Client: The target is a phage-like protein from Lysinibacillus: MPQYKKDDHIINATEKAYEVLYASRGYVPTTEESEYIELYGLSYEELDALQNEMLKKFLDQEEIEYKSRATKKELIALILGDEGVMDGTNGTENTHSNESK

The starting antibody Fv, numbered sequentially along each chain, is: VH: EVKLQQSGAELVKPGASVKLSCTASGFTSNVLLSHWVKQRPGQGLEWIGRIVIKYGKTKYDPKFQGKATITVDMYSNIAYLRLTSLTSEDTAVYYCGREDYRNNTLLWGAGTTVTVSS VL: DIELTQSPSSVPVTLGESVSISCRSSTSLQQLNGKTYLYWFLQRPGQSPQLLIYYATNRSSGVSDRFSGSGSGTDFTLRISRVEAGDFGVYYCLQESHRPYTFGSGTKLEIK

Folding the sequences together gives this model.
Amino acid sequence: MPQYKKDDHIINATEKAYEVLYASRGYVPTTEESEYIELYGLSYEELDALQNEMLKKFLDQEEIEYKSRATKKELIALILGDEGVMDGTNGTENTHSNESK
Amino acid sequence: EVKLQQSGAELVKPGASVKLSCTASGFTSNVLLSHWVKQRPGQGLEWIGRIVIKYGKTKYDPKFQGKATITVDMYSNIAYLRLTSLTSEDTAVYYCGREDYRNNTLLWGAGTTVTVSS
Amino acid sequence: DIELTQSPSSVPVTLGESVSISCRSSTSLQQLNGKTYLYWFLQRPGQSPQLLIYYATNRSSGVSDRFSGSGSGTDFTLRISRVEAGDFGVYYCLQESHRPYTFGSGTKLEIK
Repeated sequence: MPQYKKDDHIINATEKAYEVLYASRGYVPTTEESEYIELYGLSYEELDALQNEMLKKFLDQEEIEYKSRATKKELIALILGDEGVMDGTNGTENTHSNESK
Repeated sequence: EVKLQQSGAELVKPGASVKLSCTASGFTSNVLLSHWVKQRPGQGLEWIGRIVIKYGKTKYDPKFQGKATITVDMYSNIAYLRLTSLTSEDTAVYYCGREDYRNNTLLWGAGTTVTVSS
Repeated sequence: DIELTQSPSSVPVTLGESVSISCRSSTSLQQLNGKTYLYWFLQRPGQSPQLLIYYATNRSSGVSDRFSGSGSGTDFTLRISRVEAGDFGVYYCLQESHRPYTFGSGTKLEIK
């Protein structure tokens, strides 16, 4: 049954009930608060088989930032914790680095 | 040969704060979680929370919100647990754990005993 | 919070016997990705926990094949064949399928 949220209150309602009773009261559709998604432990191939929307939903849940135009490869790298190069260790700078954080 | 070394025992007074540390060596994998777990004398294990080491993102059991703060120094590979407003109920052994989903490992340190006594 | 109930709470065992330990979850531990994040640990007296089984059925590296995990959904079992002196202690299950992560109540394996 679909879920809807207003502030900290979550309700379960049919789409018709939502439209009649809850939409005018400020409830909006939500799927995030009702289901915890776990993607840690999946291989690259398993993650690649998922939709980008699922990868982004997980990263949002984990509060990990990603570029709005990130490719699937970039999203997966964040989930796998790519061991990026430490060429920017504390106190070191790259002259042309496009560092997103 | 992964190793976790936890800081030494603490004897503290009620109302005080304490900061425990957990140093990891020998880990070579991506995305590591650092967990903290509490075990009161004669009782079971309680998960306090964890931090994703690379991103510094924490999650806690709600009952430890405001009591515990988990931080990490990724450069030195040290995880910390800070406990505040200590009471006798905080007397316990605190274990740090490191979880690596890619290698399917979850290792625990030897534990740090915190004794809260007046 | 997800409750993990272990049974029995303690079990006396003679060396060489086999024993099974149960962990029951209040909610299914199968994640949307199809994996079941259920772990088994042994905590020997005065020691930290040691991982035995991950994802309900897989033995951790270096763990004796005398240990096997089984089960799915809400009911899980750890079987210990030919119990040895080093097997005595408290066994805990842990779930990471739901937040907060929770440990089971524990099962003490002791010498009969």

Consultant: Every structure and binding outcome here comes from computation, not from experiment.

Client: With H: and L: marking the antibody's heavy and light chains, and target residues unprefixed, how does H:Y55V with H:Y101V fare?

Consultant: That variant ranks lower, so the starting design remains the template, our running best. H:Y55 in CDR-H2 rests against I64 and hydrogen-bonds to the L78 backbone, while H:Y101 in CDR-H3 covers Y40 and G41. Valine may be too short at either site, but the variant has no reliable pose to show it.

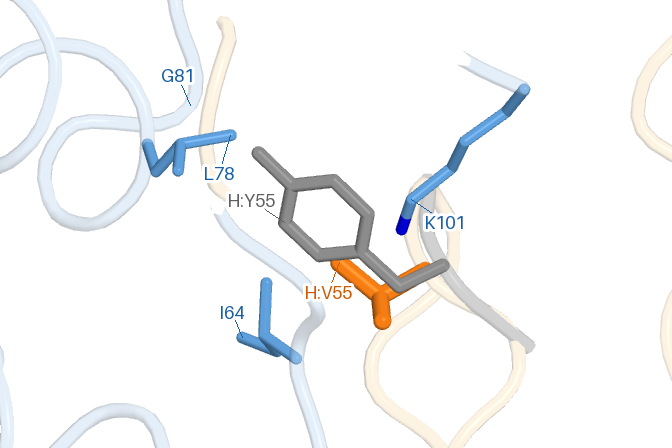
H:Y55V is overlaid on the template's pose near I64, L78 and G81, with the old side chain gray, the new one orange and target residues blue. The close-ups each come from a single predicted structure, whose polar contacts are dashed; the text counts only contacts that most of the models share.

Client: What about H:K59G with L:R99L?

Consultant: The pair ranks higher and becomes the template. In CDR-L3, leucine keeps the arginine's packing against Y36 but gives up its hydrogen bond there and its salt bridge to E62. H:K59 only grazes the target, and glycine makes no lasting contact. As the pose shifts, H:K57 gains a salt bridge to E63 and L:L32 meets M54, though H:R50 loses E62. Neither mutation can be credited alone.

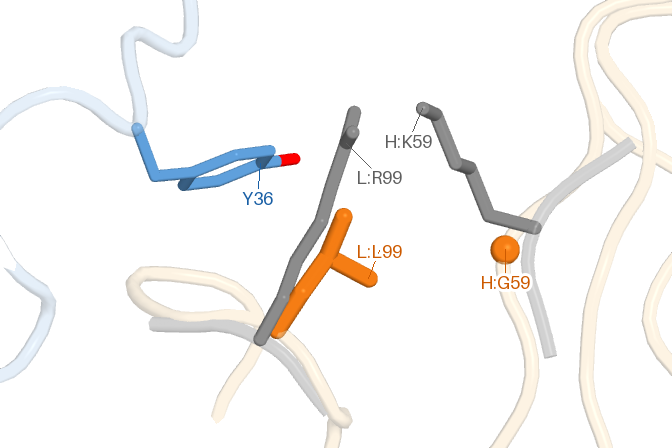
L:R99L and H:K59G appear with Y36, the old binder overlaid on the new pose.

Client: And L:S28G with L:L99V?

Consultant: The calculation strongly disfavors them. L:S28 in CDR-L1 has no steady partner, whereas L:L99 leans on Y36. Valine might fit Y36 poorly, or glycine might loosen its loop, but the variant cannot be placed with confidence.

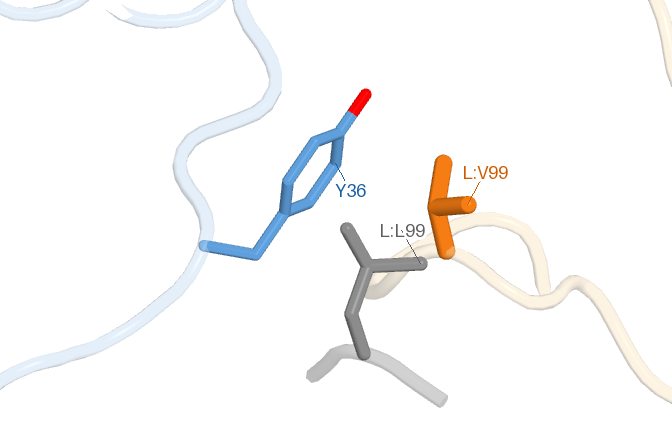
L:L99V is shown beside Y36.

Client: What does H:Y55L do alone?

Consultant: It is predicted to destabilize the complex greatly, and no dependable pose emerges. Leucine lacks both the ring and the hydroxyl that tyrosine offers I64 and the L78 backbone, so this template may rely on those contacts.

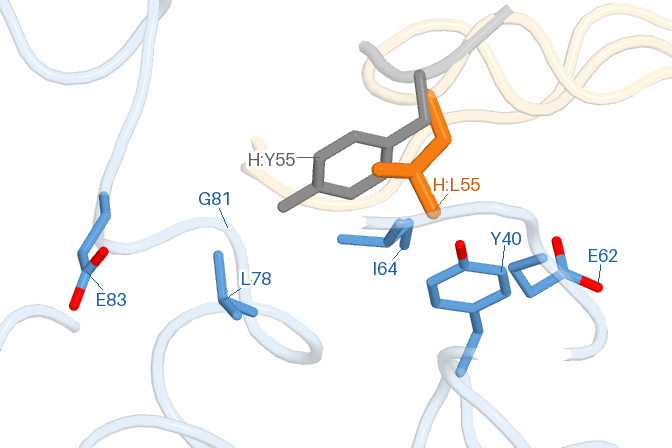
H:Y55L is overlaid on the template's pose near Y40, I64 and L78.

Client: How about H:N30E with L:E96I?

Consultant: This variant ranks far lower. H:N30 in CDR-H1 hydrogen-bonds to D82 and the G81 backbone, while L:E96 in CDR-L3 only brushes Y36 and E38. A glutamate near D82 could be repelled, but with two mutations and an uncertain pose, that is conjecture.

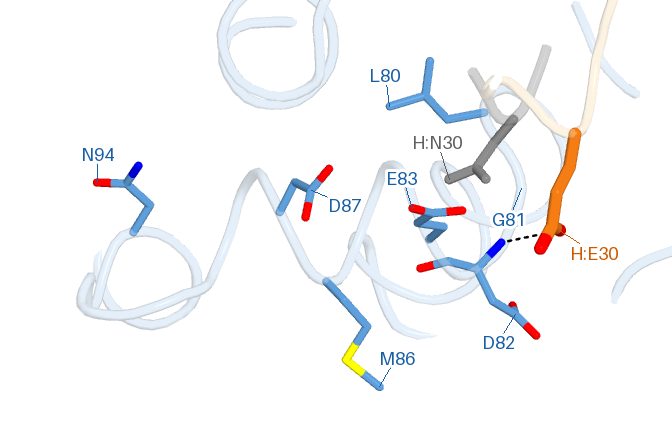
H:N30E is shown with G81, D82 and E83.

Client: What happens with H:Y101I and L:L99S?

Consultant: They are computed to be unfavorable. Isoleucine keeps the tyrosine's contacts with Y40 and G41 but loses E38, and serine still touches Y36. The smaller side chains may bury less surface, although the shifted pose restores the salt bridge from H:R50 to E62.

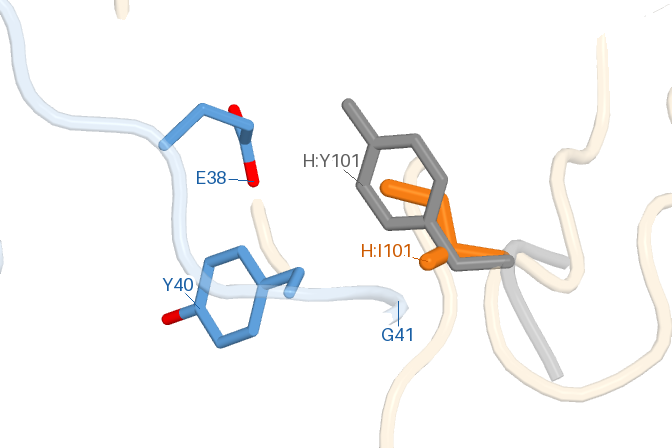
H:Y101I is shown with E38, Y40 and G41.

Client: And H:Y55F?

Consultant: It is strongly disfavored by the calculation, so the template stands. Phenylalanine removes only the hydroxyl, which suggests that the hydrogen bond to the L78 backbone matters in this template. There is no trustworthy pose to confirm that.

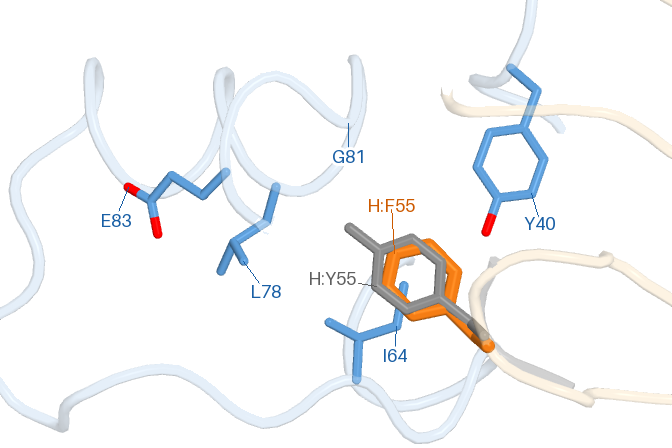
H:Y55F is overlaid on the template's pose near Y40, I64 and L78.

Client: How does L:E96R fare?

Consultant: It is predicted to stabilize the complex and is carried forward. Where glutamate hardly reaches Y36 and E38, arginine lies against E38, forms a salt bridge with it and hydrogen-bonds to the Y40 backbone. Replacing a like charge with an opposite one probably explains the gain. The pose also adjusts, bringing H:V31 to L80, H:L33 to Y40 and H:R50 to E62, while H:K54 leaves G81.

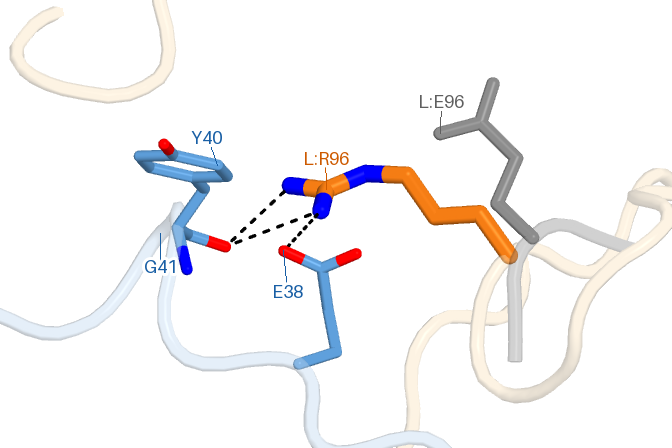
L:E96R is shown with E38, Y40 and G41.

Client: What about L:N33A with L:S60A?

Consultant: The calculation favors this variant, which becomes the template. In CDR-L1, L:A33 keeps L42 but loses the asparagine's contacts with L39 and L50 and its hydrogen bond to the E38 backbone. In the shifted pose, L:L32 meets L39 and L:Y37 meets Y40, so a smaller residue may let the loop settle differently. L:60 in CDR-L2 has no stable contact either way, though its contribution cannot be separated.

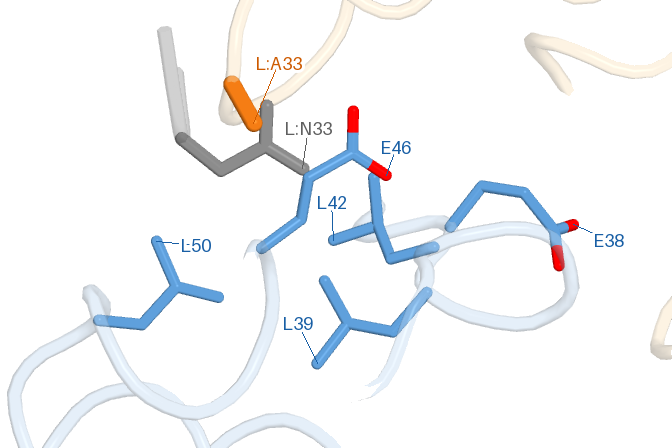
L:N33A is shown with E38, L39, L42 and L50.

Client: And H:Y101H with L:Y37F?

Consultant: They rank about level with the template, which is retained. Histidine still covers Y40 and G41 but drops the hydrogen bond to the I79 backbone. Phenylalanine stays against E38, losing its backbone hydrogen bond and the Y40 contact. The rings may matter more here than the hydroxyls.

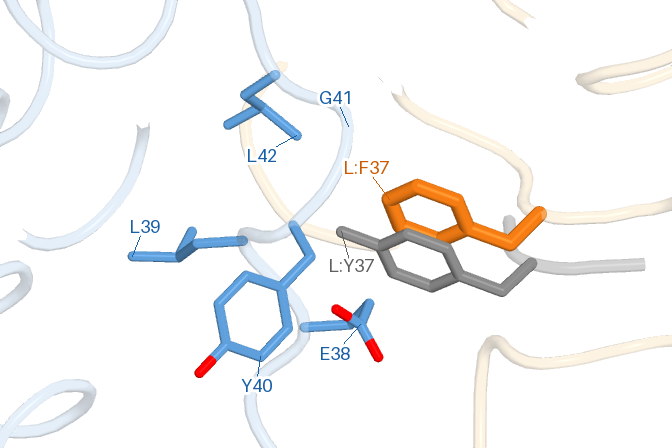
L:Y37F is shown with E38, L39 and Y40.

Client: What do L:Y37M and L:Y101P do together?

Consultant: They are computed to be highly unfavorable. Both tyrosines hydrogen-bond to E38, with L:Y37 engaging its backbone. Methionine merely rests against E38, proline makes no lasting contact, and the shifted pose takes H:Y101 off Y40 and G41. The lost bonds, or distortion of CDR-L3 by proline, could be responsible.

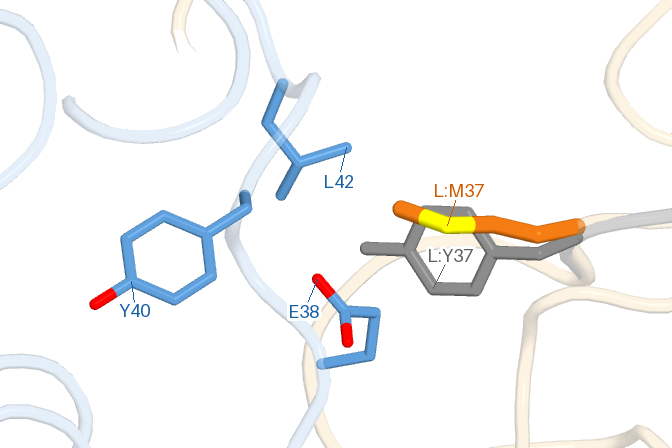
L:Y37M appears with E38, Y40 and L42, the old binder overlaid on the new pose.

Client: How does H:Y55L fare on the current template?

Consultant: It ranks about the same and is not adopted. Leucine gives up I64 and L78 for Y40. As the pose moves, H:K57 takes over I64 and hydrogen-bonds to the backbones of E62 and E63, surrendering its salt bridge. That rearrangement may explain why a mutation so disfavored on the earlier template is tolerated here.

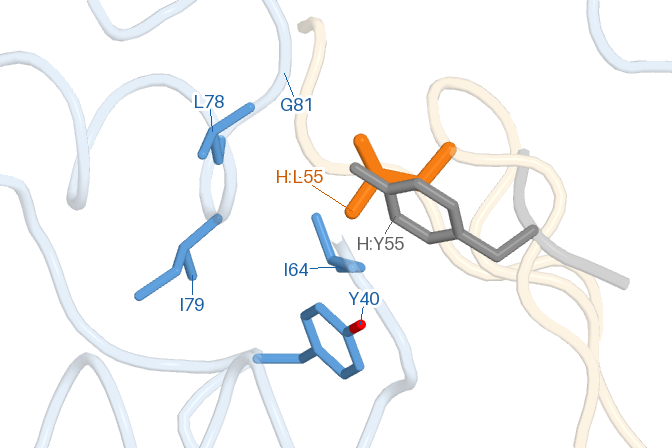
H:Y55L is shown with Y40, I64 and L78.

Client: What about H:R102N?

Consultant: It is computed to be neutral, so the template stays. This CDR-H3 arginine lies against L80 and E83, hydrogen-bonding to the L80 backbone and forming a salt bridge with E83. Asparagine keeps only the backbone bond, but H:K54 now pairs with E83, perhaps compensating.

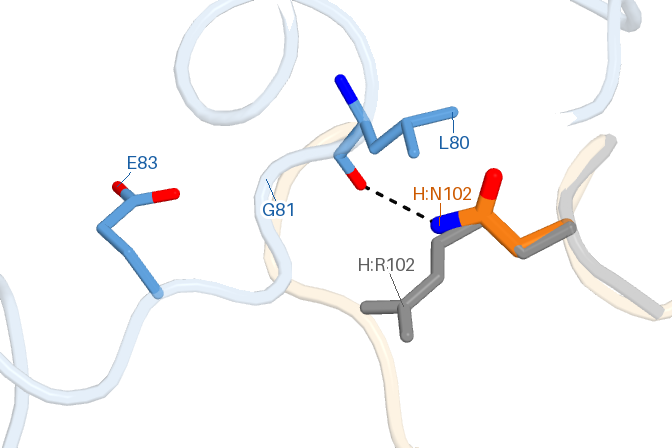
H:R102N is shown with L80, G81 and E83.

Client: And L:R96Y?

Consultant: That is predicted to destabilize the complex substantially. Tyrosine scarcely reaches E38, and both the salt bridge and the bond to the Y40 backbone disappear. The pose shifts, also costing H:Y101 and L:Q31 a hydrogen bond each. A neutral, rigid ring seems poorly suited to this acidic spot.

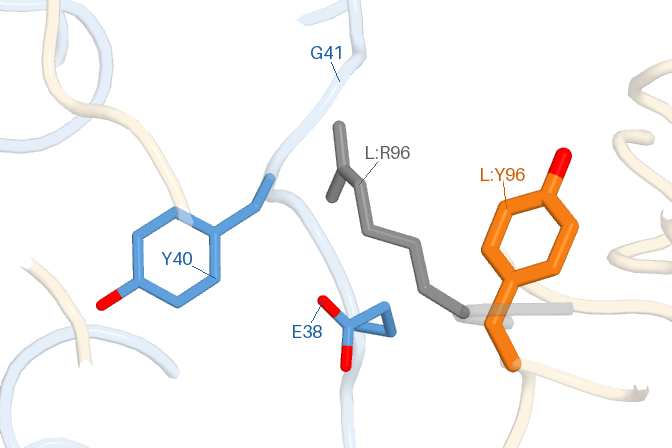
L:R96Y is shown with E38, Y40 and G41.

Client: How about H:R102L with L:L99K?

Consultant: The ranking is essentially unchanged, and neither is kept. H:L102 touches G84 instead of L80 and E83. L:K99 still lies against Y36, though the backbone hydrogen bond to the target's H9 is lost. The contacts do not explain why these losses are tolerated.

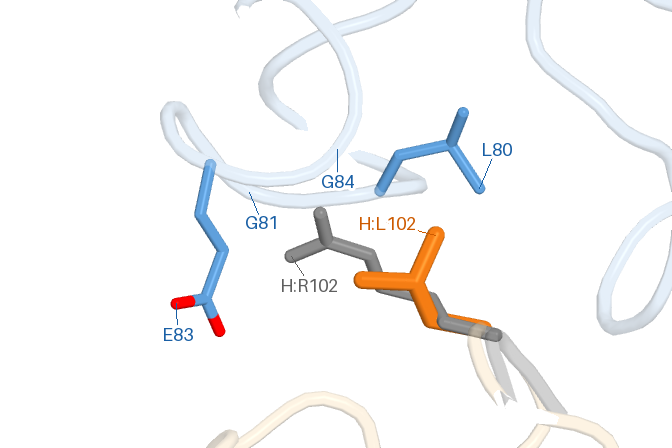
H:R102L is shown with L80, E83 and G84.

Client: What does L:R96K do?

Consultant: It ranks lower. Lysine keeps the charge but only skims Y36 and E38, making neither the salt bridge nor the bond to the Y40 backbone. Arginine's longer reach and multiple hydrogen-bond donors probably let it engage both partners.

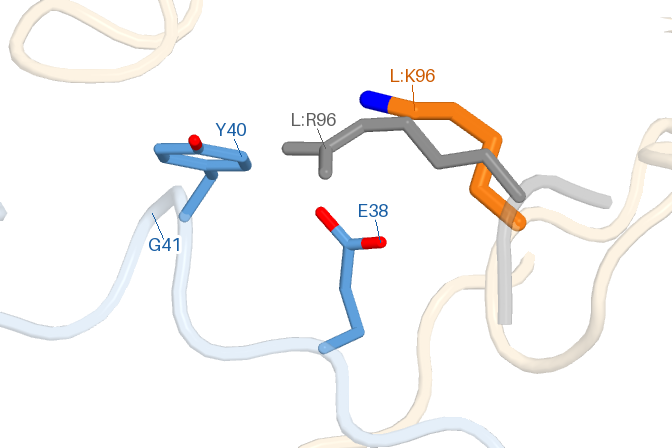
L:R96K is shown with E38, Y40 and G41.

Client: Which design is best overall?

Consultant: The one carrying H:K59G, L:N33A, L:S60A, L:E96R and L:R99L. It ranks far higher than the start, with a moderately confident predicted interface: VH: EVKLQQSGAELVKPGASVKLSCTASGFTSNVLLSHWVKQRPGQGLEWIGRIVIKYGKTGYDPKFQGKATITVDMYSNIAYLRLTSLTSEDTAVYYCGREDYRNNTLLWGAGTTVTVSS VL: DIELTQSPSSVPVTLGESVSISCRSSTSLQQLAGKTYLYWFLQRPGQSPQLLIYYATNRASGVSDRFSGSGSGTDFTLRISRVEAGDFGVYYCLQRSHLPYTFGSGTKLEIK

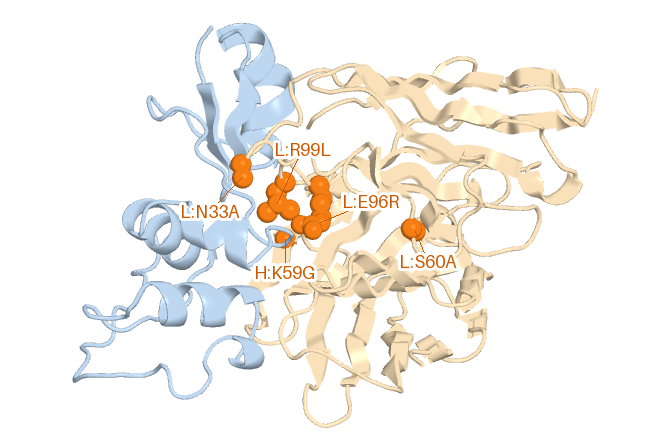
The whole final complex shows the target in pale blue, the binder in pale orange and the mutated side chains as orange spheres.

Client: What does this target want from a binder?

Consultant: The predictions favor surrounding E38 and Y40. The clearest preference is arginine at L:96, ahead of glutamate, lysine and tyrosine. L:Q31, L:Y37 and L:Y101 add hydrogen bonds to E38, and a ring at H:101 covers Y40 and G41. Alanine at L:33 against L42 and leucine at L:99 against Y36 are also favored, although each arrives with another mutation.

Elsewhere, H:R50 and H:K57 supply positive charges for E62 and E63. Tyrosine is the safest choice at H:55, where tolerance of leucine depends on the template, while H:102 accepts uncharged replacements.

The calculation argues against replacing L:R96 and against combining L:Y37M with L:Y101P. It also disfavors the paired variants that put valine or isoleucine at H:101, valine or serine at L:99, or glutamate at H:30 beside the acidic D82.